# Reading an antibody interface on acyl carrier protein

The binder covers a largely helical face of acyl carrier protein, where exposed hydrophobic side chains lie among aspartates and glutamates. It is an antibody Fv, with each chain numbered sequentially rather than by an antibody scheme.

Target: MDTFEKIRALLAEQLDVDPAKITMDSDIMSDFEADSLDIVDMVMTLEDEFGIEVPDDAIESLRTVGDVVNFVDSHAQN

Starting binder: VH: EVQLVESGGGLVQPGGSLRLSCAASGFTISGYAMHWVRQAPGKGLEWVASIRSRHGATYYADSVKGRFTISADTSKNTAYLQMNSLRAEDTAVYYCAREDGLYFDYWGQGTLVTVSS VL: DIQMTQSPSSLSASVGDRVTITCRASQRLSRFNPLAWYQQKPGKAPKLLIYSASRLASGVPSRFSGSRSGTDFTLTISSLQPEDFATYYCQQSDLGREATFGQGTKVEIK

Here is the predicted structure of the unmutated complex.
């Protein structure tokens, strides 16, 4: 499963969103009716799932699903 | 720039009511959790209530449940604390604060509520 | 509900001293109950120093640090400066729900 598919599944479960509505361009807060606390909860889940650390100043740059996928791809070890 | 400005404090008799306002600028309140925290004179900080207005969720400290109601008007970008059945122990400076999920990153300067005969 | 017991309630110290303040949670904090430390000066709103137990907030001097051991959390000021005389609070939060503050520690000039 590629990184996007993994992130889509995680976000769909965590935010209770139809996975078919999740695209790389989706804005997590506005398209999924999430607040900033949902973003922090997502980041905590990403850190556990992918074994990565997301600095606080990077959290603000994680606005779209594509931003999250690109962050994970650039920091995850294969 | 992010700012929070509290208003509505004053002197009120026991059993009375007040409504506090927290006017926010520089961000949209529905994107965050908004909190009320109070501090009695010479005492520590006490959490009072919170609202996540996008989710419609509200939470209260046991000391104020049934007497206080937190709300938000997103069209005015303002959070409110309706305080009913006030008691002398509710005397405090009331701060409004924003939470981003890690910490309370912005605080107002507070509004004083005095409950006295 | 999680209770935060902070100690000492006050201390006197000189400029240059190392100061430690402890906060104990009544139960283990999960990853969703982050611990923060705030500084408050008279007549002012609290200011964030430390979040997630050990992470330094932006613009806060590096002489401030936080650590965790089980249910015990420590704020350390490695070399006390004149502007550090204030009251310090620990706080746990529950992702937009309840929050709990310690009772505060007043740091006074000796």
């Amino acid at each position: 499963m590629d990184t996007f598919e993994k992130i889509r599944a995680l976000l769909a479960e965590q935010l209770d969103v139809d996975p078919a509505k999740i695209t790389m361009d989706s804005d997590i807060m506005s398209d999924f009716e999430a607040d900033s606390l949902d973003i922090v909860d997502m980041v905590m889940t990403l850190e556990d799932e992918f074994g990565i650390e997301v600095p606080d100043d990077a959290i603000e740059s994680l606005r779209t699903v594509g931003d999250v996928v690109n962050f994970v791809d650039s920091h995850a070890q294969n | 720039e992010v700012q929070l400005v509290e208003s509505g404090g004053g002197l009120v008799q026991p059993g009375g009511s007040l409504r506090l306002s927290c006017a926010a600028s520089g961000f949209t309140i529905s994107g965050y959790a908004m909190h009320w925290v109070r501090q009695a004179p010479g005492k520590g900080l006490e959490w009072v209530a919170s609202i996540r207005s996008r989710h419609g969720a509200t939470y209260y400290a046991d000391s104020v449940k049934g007497r206080f109601t937190i709300s938000a008007d997103t069209s005015k970008n303002t959070a409110y604390l309706q305080m009913n059945s006030l008691r002398a122990e509710d005397t405090a400076v009331y701060y409004c604060a924003r939470e981003d999920g890690l910490y309370f990153d912005y605080w107002g300067q507070g509004t004083l509520v005095t409950v006295s005969s | 509900d999680i209770q935060m017991t902070q100690s000492p309630s006050s201390l006197s110290a000189s400029v240059g001293d190392r100061v430690t303040i402890t906060c104990r949670a009544s139960q283990r904090l999960s990853r969703f109950n982050p611990l923060a430390w705030y500084q408050q000066k008279p007549g002012k709103a609290p200011k964030l120093l430390i979040y997630s137990a050990s992470r330094l907030a932006s613009g806060v001097p590096s002489r401030f640090s936080g650590s965790r051991s089980g249910t015990d959390f420590t704020l350390t000021i490695s070399s006390l400066q004149p502007e550090d005389f204030a009251t310090y609070y620990c706080q746990q939060s529950d992702l937009g729900r309840e929050a709990t503050f310690g009772q505060g520690t007043k740091v006074e000039i000796k």

Every structure here, and every verdict on binding, is computed rather than measured. Each mutant is built from and compared with the reference, the best design so far.

## Heavy-chain G31L and R54S

Heavy-chain G31 hydrogen-bonds through its backbone to target S36, while R54 lies against target E33 and A34 and bonds to the backbone of M29 and A34. Together, the edits appear inconsequential for predicted binding. L31 keeps the S36 bonds and reaches target M29, and S54 bonds to target D35. Gains may offset losses, and the reference stays.

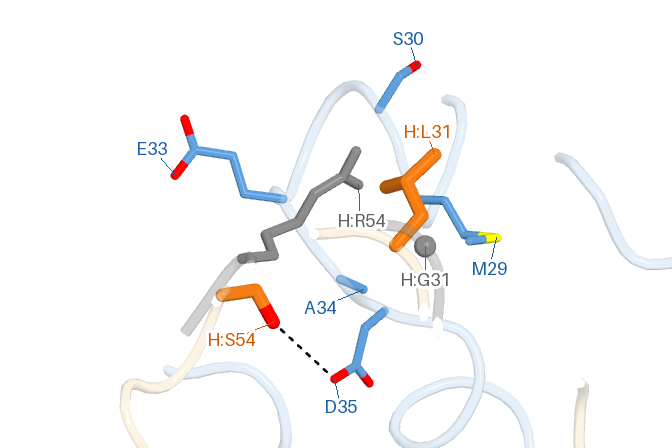
Heavy-chain G31L and R54S near target M29, E33, A34 and D35, with old side chains gray, new ones orange and target residues blue. Only one of the repeated predictions is pictured each time, with dashes for its possible hydrogen bonds; the text counts only contacts that most of the models share.

## Heavy-chain L102Y

Heavy-chain L102, in CDR-H3, rests on target V40. Compared with the reference, tyrosine here produces looser predicted binding. The mutant has no reliable pose, so poor accommodation of a bulky, rigid ring is only a guess. Leucine stays.

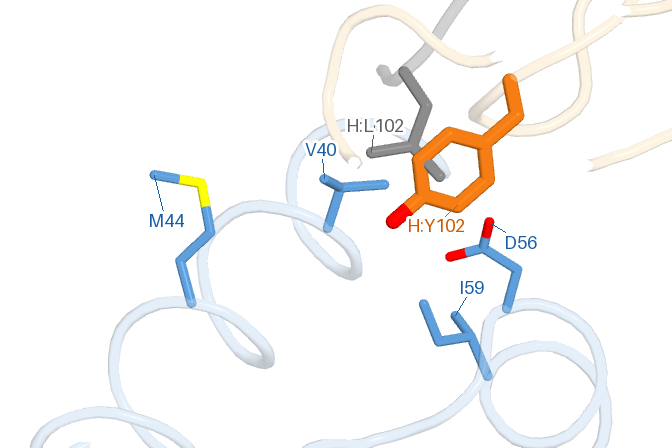
Heavy-chain L102Y with target V40, M44, D56 and I59.

## Heavy-chain L102N and light-chain F32Y

Heavy-chain L102 covers target V40, and light-chain F32 covers target M44. If both edits are made, the binder is expected to bind about equally well. Y32 still meets M44, but N102 only grazes target L37, and heavy-chain G31 and A33 lose contacts. These losses leave the tie unexplained, and neither edit is kept.

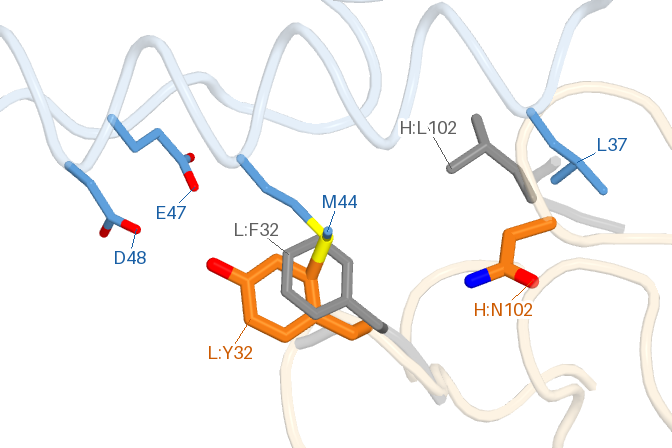
Light-chain F32Y and heavy-chain L102N near target L37, M44, E47 and D48, with the old binder laid onto the new pose.

## Heavy-chain G31S, R52N and G101I

Heavy-chain G31 bonds to target S36, and G101 skims target L37 and V40. R52, in CDR-H2, lies on L37 and forms salt bridges with target D35 and D38. The modeling suggests that these edits greatly loosen binding, and they are dropped. No trustworthy pose emerges. Removing a positive charge between acidic residues is a plausible cause, but its effect is not isolated.

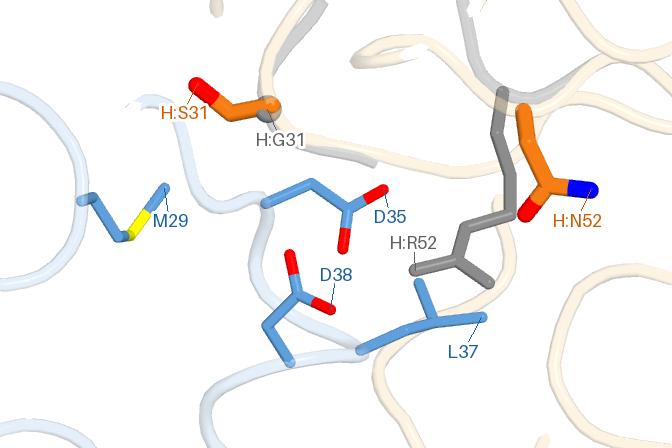
Heavy-chain G31S and R52N, laid onto the reference pose, near target M29, D35, L37 and D38.

## Heavy-chain G101Y and light-chain R55Y

Heavy-chain G101 hardly reaches target L37 and V40, while light-chain R55 pairs with target E53. Once both become tyrosine, the predicted interaction is strengthened, and this mutant becomes the reference.

Y101 spreads across target S36, I39, I59 and E60. Y55 gives up the salt bridge to lie on target D56 and D57, and light-chain S52 also meets D56. Heavy-chain G31 loses an S36 bond, and A33 leaves target L37. Burying surface that glycine cannot cover probably helps, though either tyrosine could be responsible.

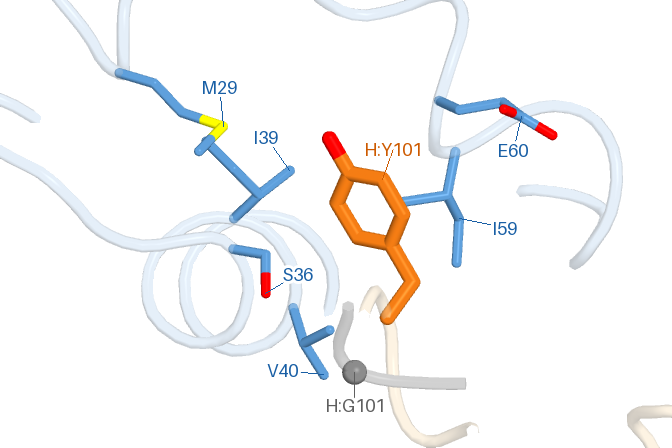
Heavy-chain G101Y among target S36, I39, V40, I59 and E60, with the old binder laid onto the new pose.

## Heavy-chain H55D and D100Q

Heavy-chain H55 touches and hydrogen-bonds to target D38, while D100 brushes target S36. It would seem that the pair leaves predicted affinity far lower, so the reference stands. The pose is uncertain. An aspartate facing target D35 and D38 should be repelled, although D100Q may contribute too.

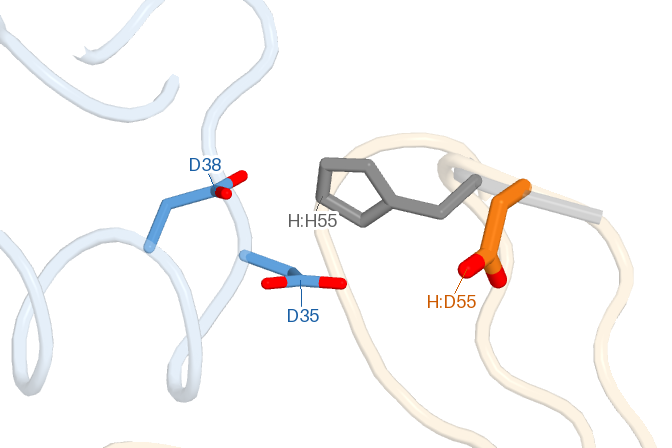
Heavy-chain H55D beside target D35 and D38.

## Light-chain R31N

In the current reference, light-chain R31 of CDR-L1 forms salt bridges with target E47 and D56 and bonds to the backbone of V54. Replacing it with asparagine appears detrimental to predicted binding. N31 only grazes target M44, although light-chain L95 gains contact with target V40. Asparagine probably lacks the reach and charge this site needs, and arginine stays.

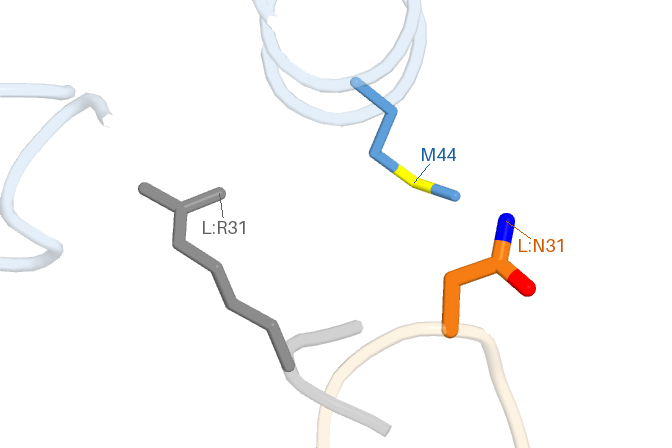
Light-chain R31N near target M44, with the old binder laid onto the new pose.

## Heavy-chain G31S and H55K, light-chain F32K

Heavy-chain G31 bonds to the backbone of target S36, H55 bonds to target D38, and light-chain F32 covers target V40 and M44. Together, the edits produce tighter predicted binding, and all enter the reference.

S31 preserves the backbone bond. K55 lies against target D35 and D38, making a salt bridge with D38. K32 retains M44, which light-chain R31 now touches too. Added positive charge plausibly suits this acidic face, but no edit can be credited alone.

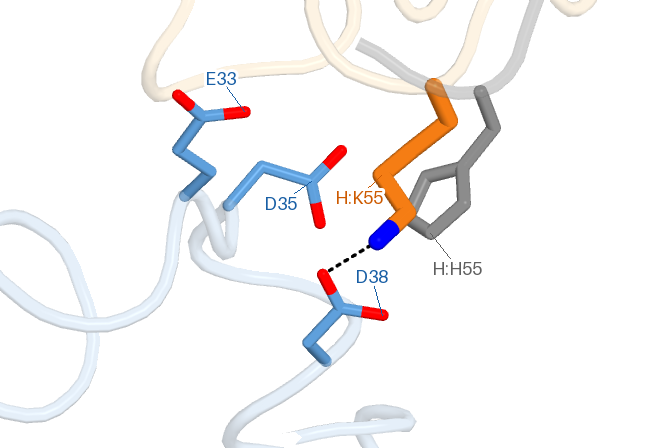
Heavy-chain H55K with target E33, D35 and D38.

## Heavy-chain Y101F

Heavy-chain Y101 now contacts target S36, I39, V40, I59 and E60. If it becomes phenylalanine, the binder is expected to bind equally well. F101 covers the same residues, and light-chain Y51 gains contact with target D56. The ring, rather than its hydroxyl, seems to do the work. The reference keeps tyrosine.

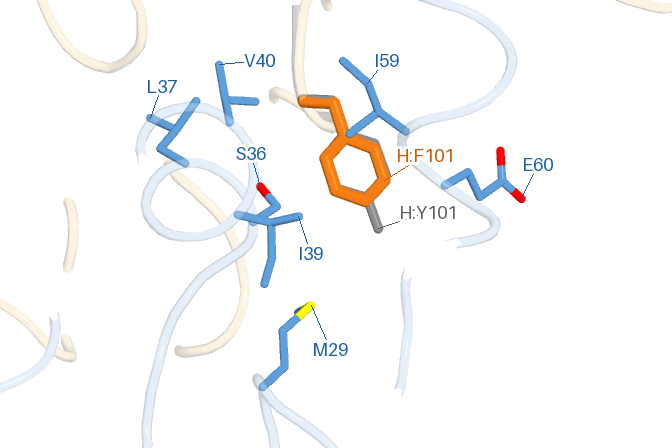
Heavy-chain Y101F with target S36, I39, V40, I59 and E60.

## Light-chain L95H

Light-chain L95, in CDR-L3, sits against target L37. The modeled complex suggests that histidine here does not appreciably change binding. H95 retains L37 and adds a hydrogen bond to target D41. Meanwhile, heavy-chain L102 trades target D56 for L37, and light-chain Y55 loses its bond to the D56 backbone. These changes may cancel, and leucine remains.

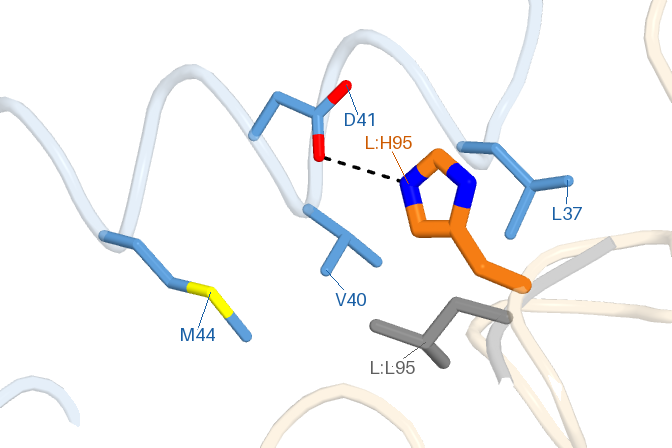
Light-chain L95H with target L37, V40, D41 and M44.

## Heavy-chain R52M and K55Q, light-chain S52R

Heavy-chain R52 and K55 supply the salt bridges to the target's D35 and D38 patch, while light-chain S52 bonds to target D56. Once these edits are made, the predicted interaction is severely undermined, and none is kept. There is no dependable pose to inspect. Neutralizing both heavy-chain charges is a likely cause, though the larger light-chain residue could also interfere.

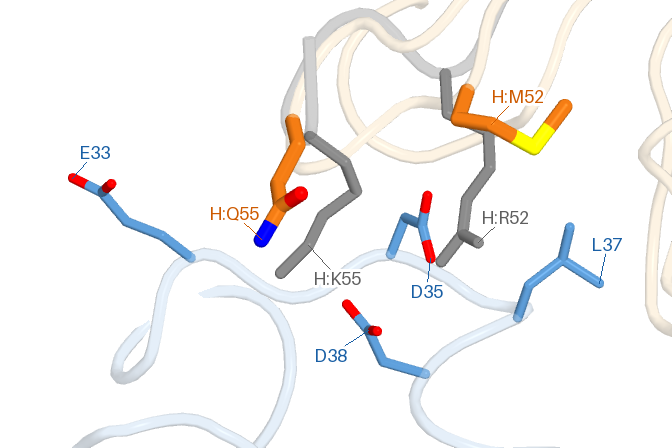
Heavy-chain K55Q and R52M, laid onto the reference pose, near target E33, D35, L37 and D38.

## Heavy-chain S30A, light-chain Y55D and G96S

Heavy-chain S30 skims target D35, and light-chain G96 skims target L37. Light-chain Y55 lies on target D56 and D57 and bonds to the D56 backbone. It would seem that these edits leave computed affinity much lower, so the reference holds.

A30 still skims D35, S96 has no stable contact, and heavy-chain L102 loses D56. Light-chain D55 places a negative charge beside target D56. Repulsion and the lost ring are the likeliest explanation, although the edits are not separated.

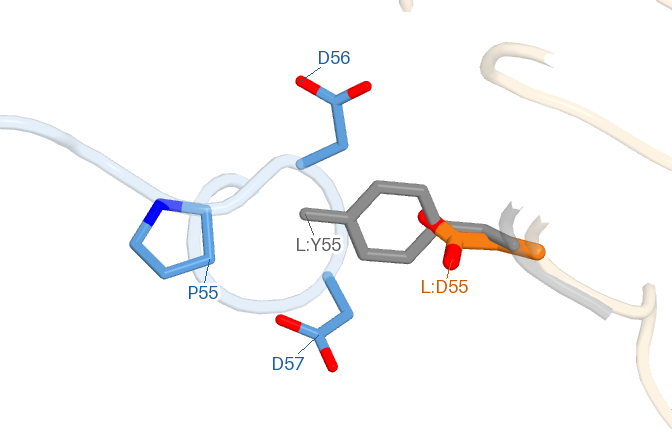
Light-chain Y55D beside target P55, D56 and D57.

## Heavy-chain S31Q, K55H and L102R

Heavy-chain S31 bonds to the backbone of target S36, K55 pairs with target D38, and L102 touches target V40 and D56. The combination appears inconsequential for predicted binding and is not kept.

Q31 preserves the backbone bond and reaches target M29. H55 hydrogen-bonds to D38, while R102 retains V40 and forms a salt bridge with D56. Among smaller shifts, light-chain Y55 and L95 lose contacts. A salt bridge gained may balance one lost.

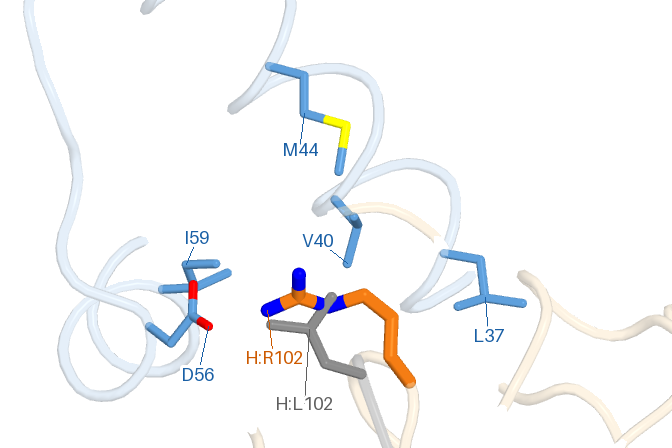
Heavy-chain L102R with target L37, V40, M44, D56 and I59.

## Heavy-chain D100S

Heavy-chain D100 now sits near the like charge of target E60. Compared with the reference, serine here produces tighter predicted binding, and the edit is carried forward. S100 merely brushes target S36, so the gain probably comes from relieving repulsion. The earlier D100Q also removes this charge, but H55D may mask any benefit there.

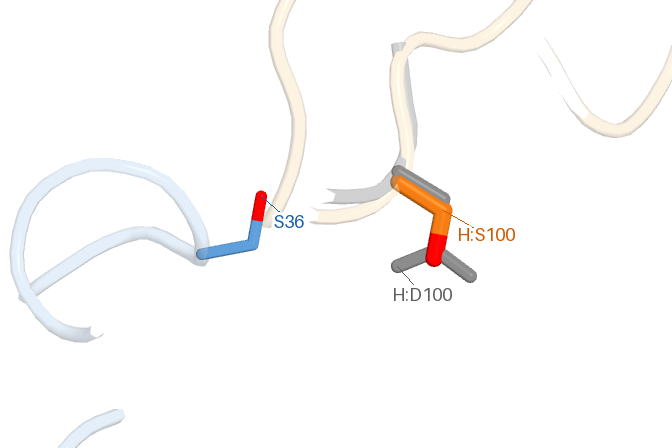
Heavy-chain D100S near target S36.

## Light-chain R31S

Light-chain R31 touches target M44, pairs with E47 and D56, and bonds to the V54 backbone. If serine replaces it, the binder is predicted to bind worse. S31 makes no lasting contact. Light-chain K32 takes over E47 and V54, but light-chain Y55 and heavy-chain Y101 and L102 lose contacts. As with asparagine, a short neutral side chain seems a poor substitute, and arginine stays.

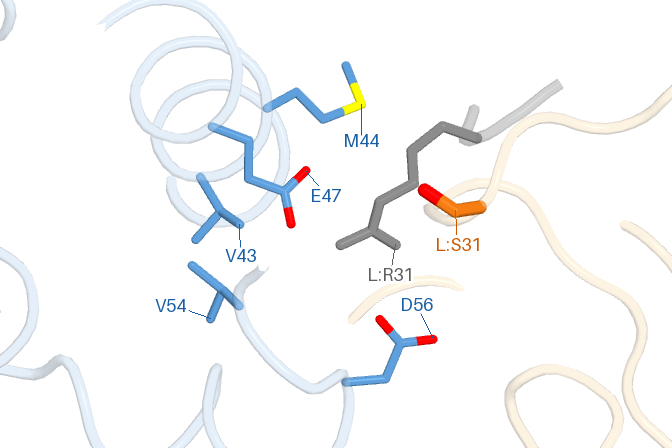
Light-chain R31S with target M44, E47, V54 and D56.

## The resulting design

The best design carries heavy-chain G31S, H55K, D100S and G101Y, with light-chain F32K and R55Y. It is predicted to bind far better than the starting binder, with a confidently modeled interface.

Final binder: VH: EVQLVESGGGLVQPGGSLRLSCAASGFTISSYAMHWVRQAPGKGLEWVASIRSRKGATYYADSVKGRFTISADTSKNTAYLQMNSLRAEDTAVYYCARESYLYFDYWGQGTLVTVSS VL: DIQMTQSPSSLSASVGDRVTITCRASQRLSRKNPLAWYQQKPGKAPKLLIYSASYLASGVPSRFSGSRSGTDFTLTISSLQPEDFATYYCQQSDLGREATFGQGTKVEIK

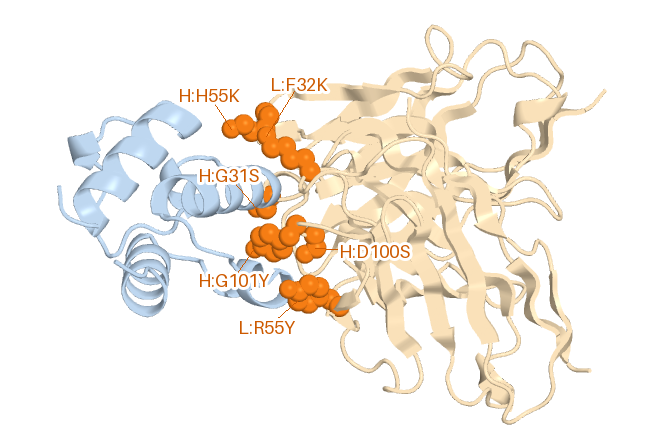
The whole final complex, with the target pale blue, the binder pale orange and side chains that differ from the start shown as orange spheres.

## What this target wants

The predictions favor long, positive side chains facing the target's acidic patches: heavy-chain R52 and K55 at D35 and D38, and light-chain R31 at E47 and D56. The evidence is cleanest for R31, which is tested alone.

They also favor an aromatic ring, tyrosine or phenylalanine, at heavy-chain 101 over target I39, V40 and I59. Light-chain Y55 against target D56 and D57 arrives with that ring, so its own share is uncertain. Heavy-chain 31 binds target S36 through its backbone and appears to tolerate varied side chains.

The models argue against tyrosine at heavy-chain 102 and short neutral residues at light-chain 31. They also disfavor aspartate facing target acids, most directly at heavy-chain 100 and probably at position 55 of either chain.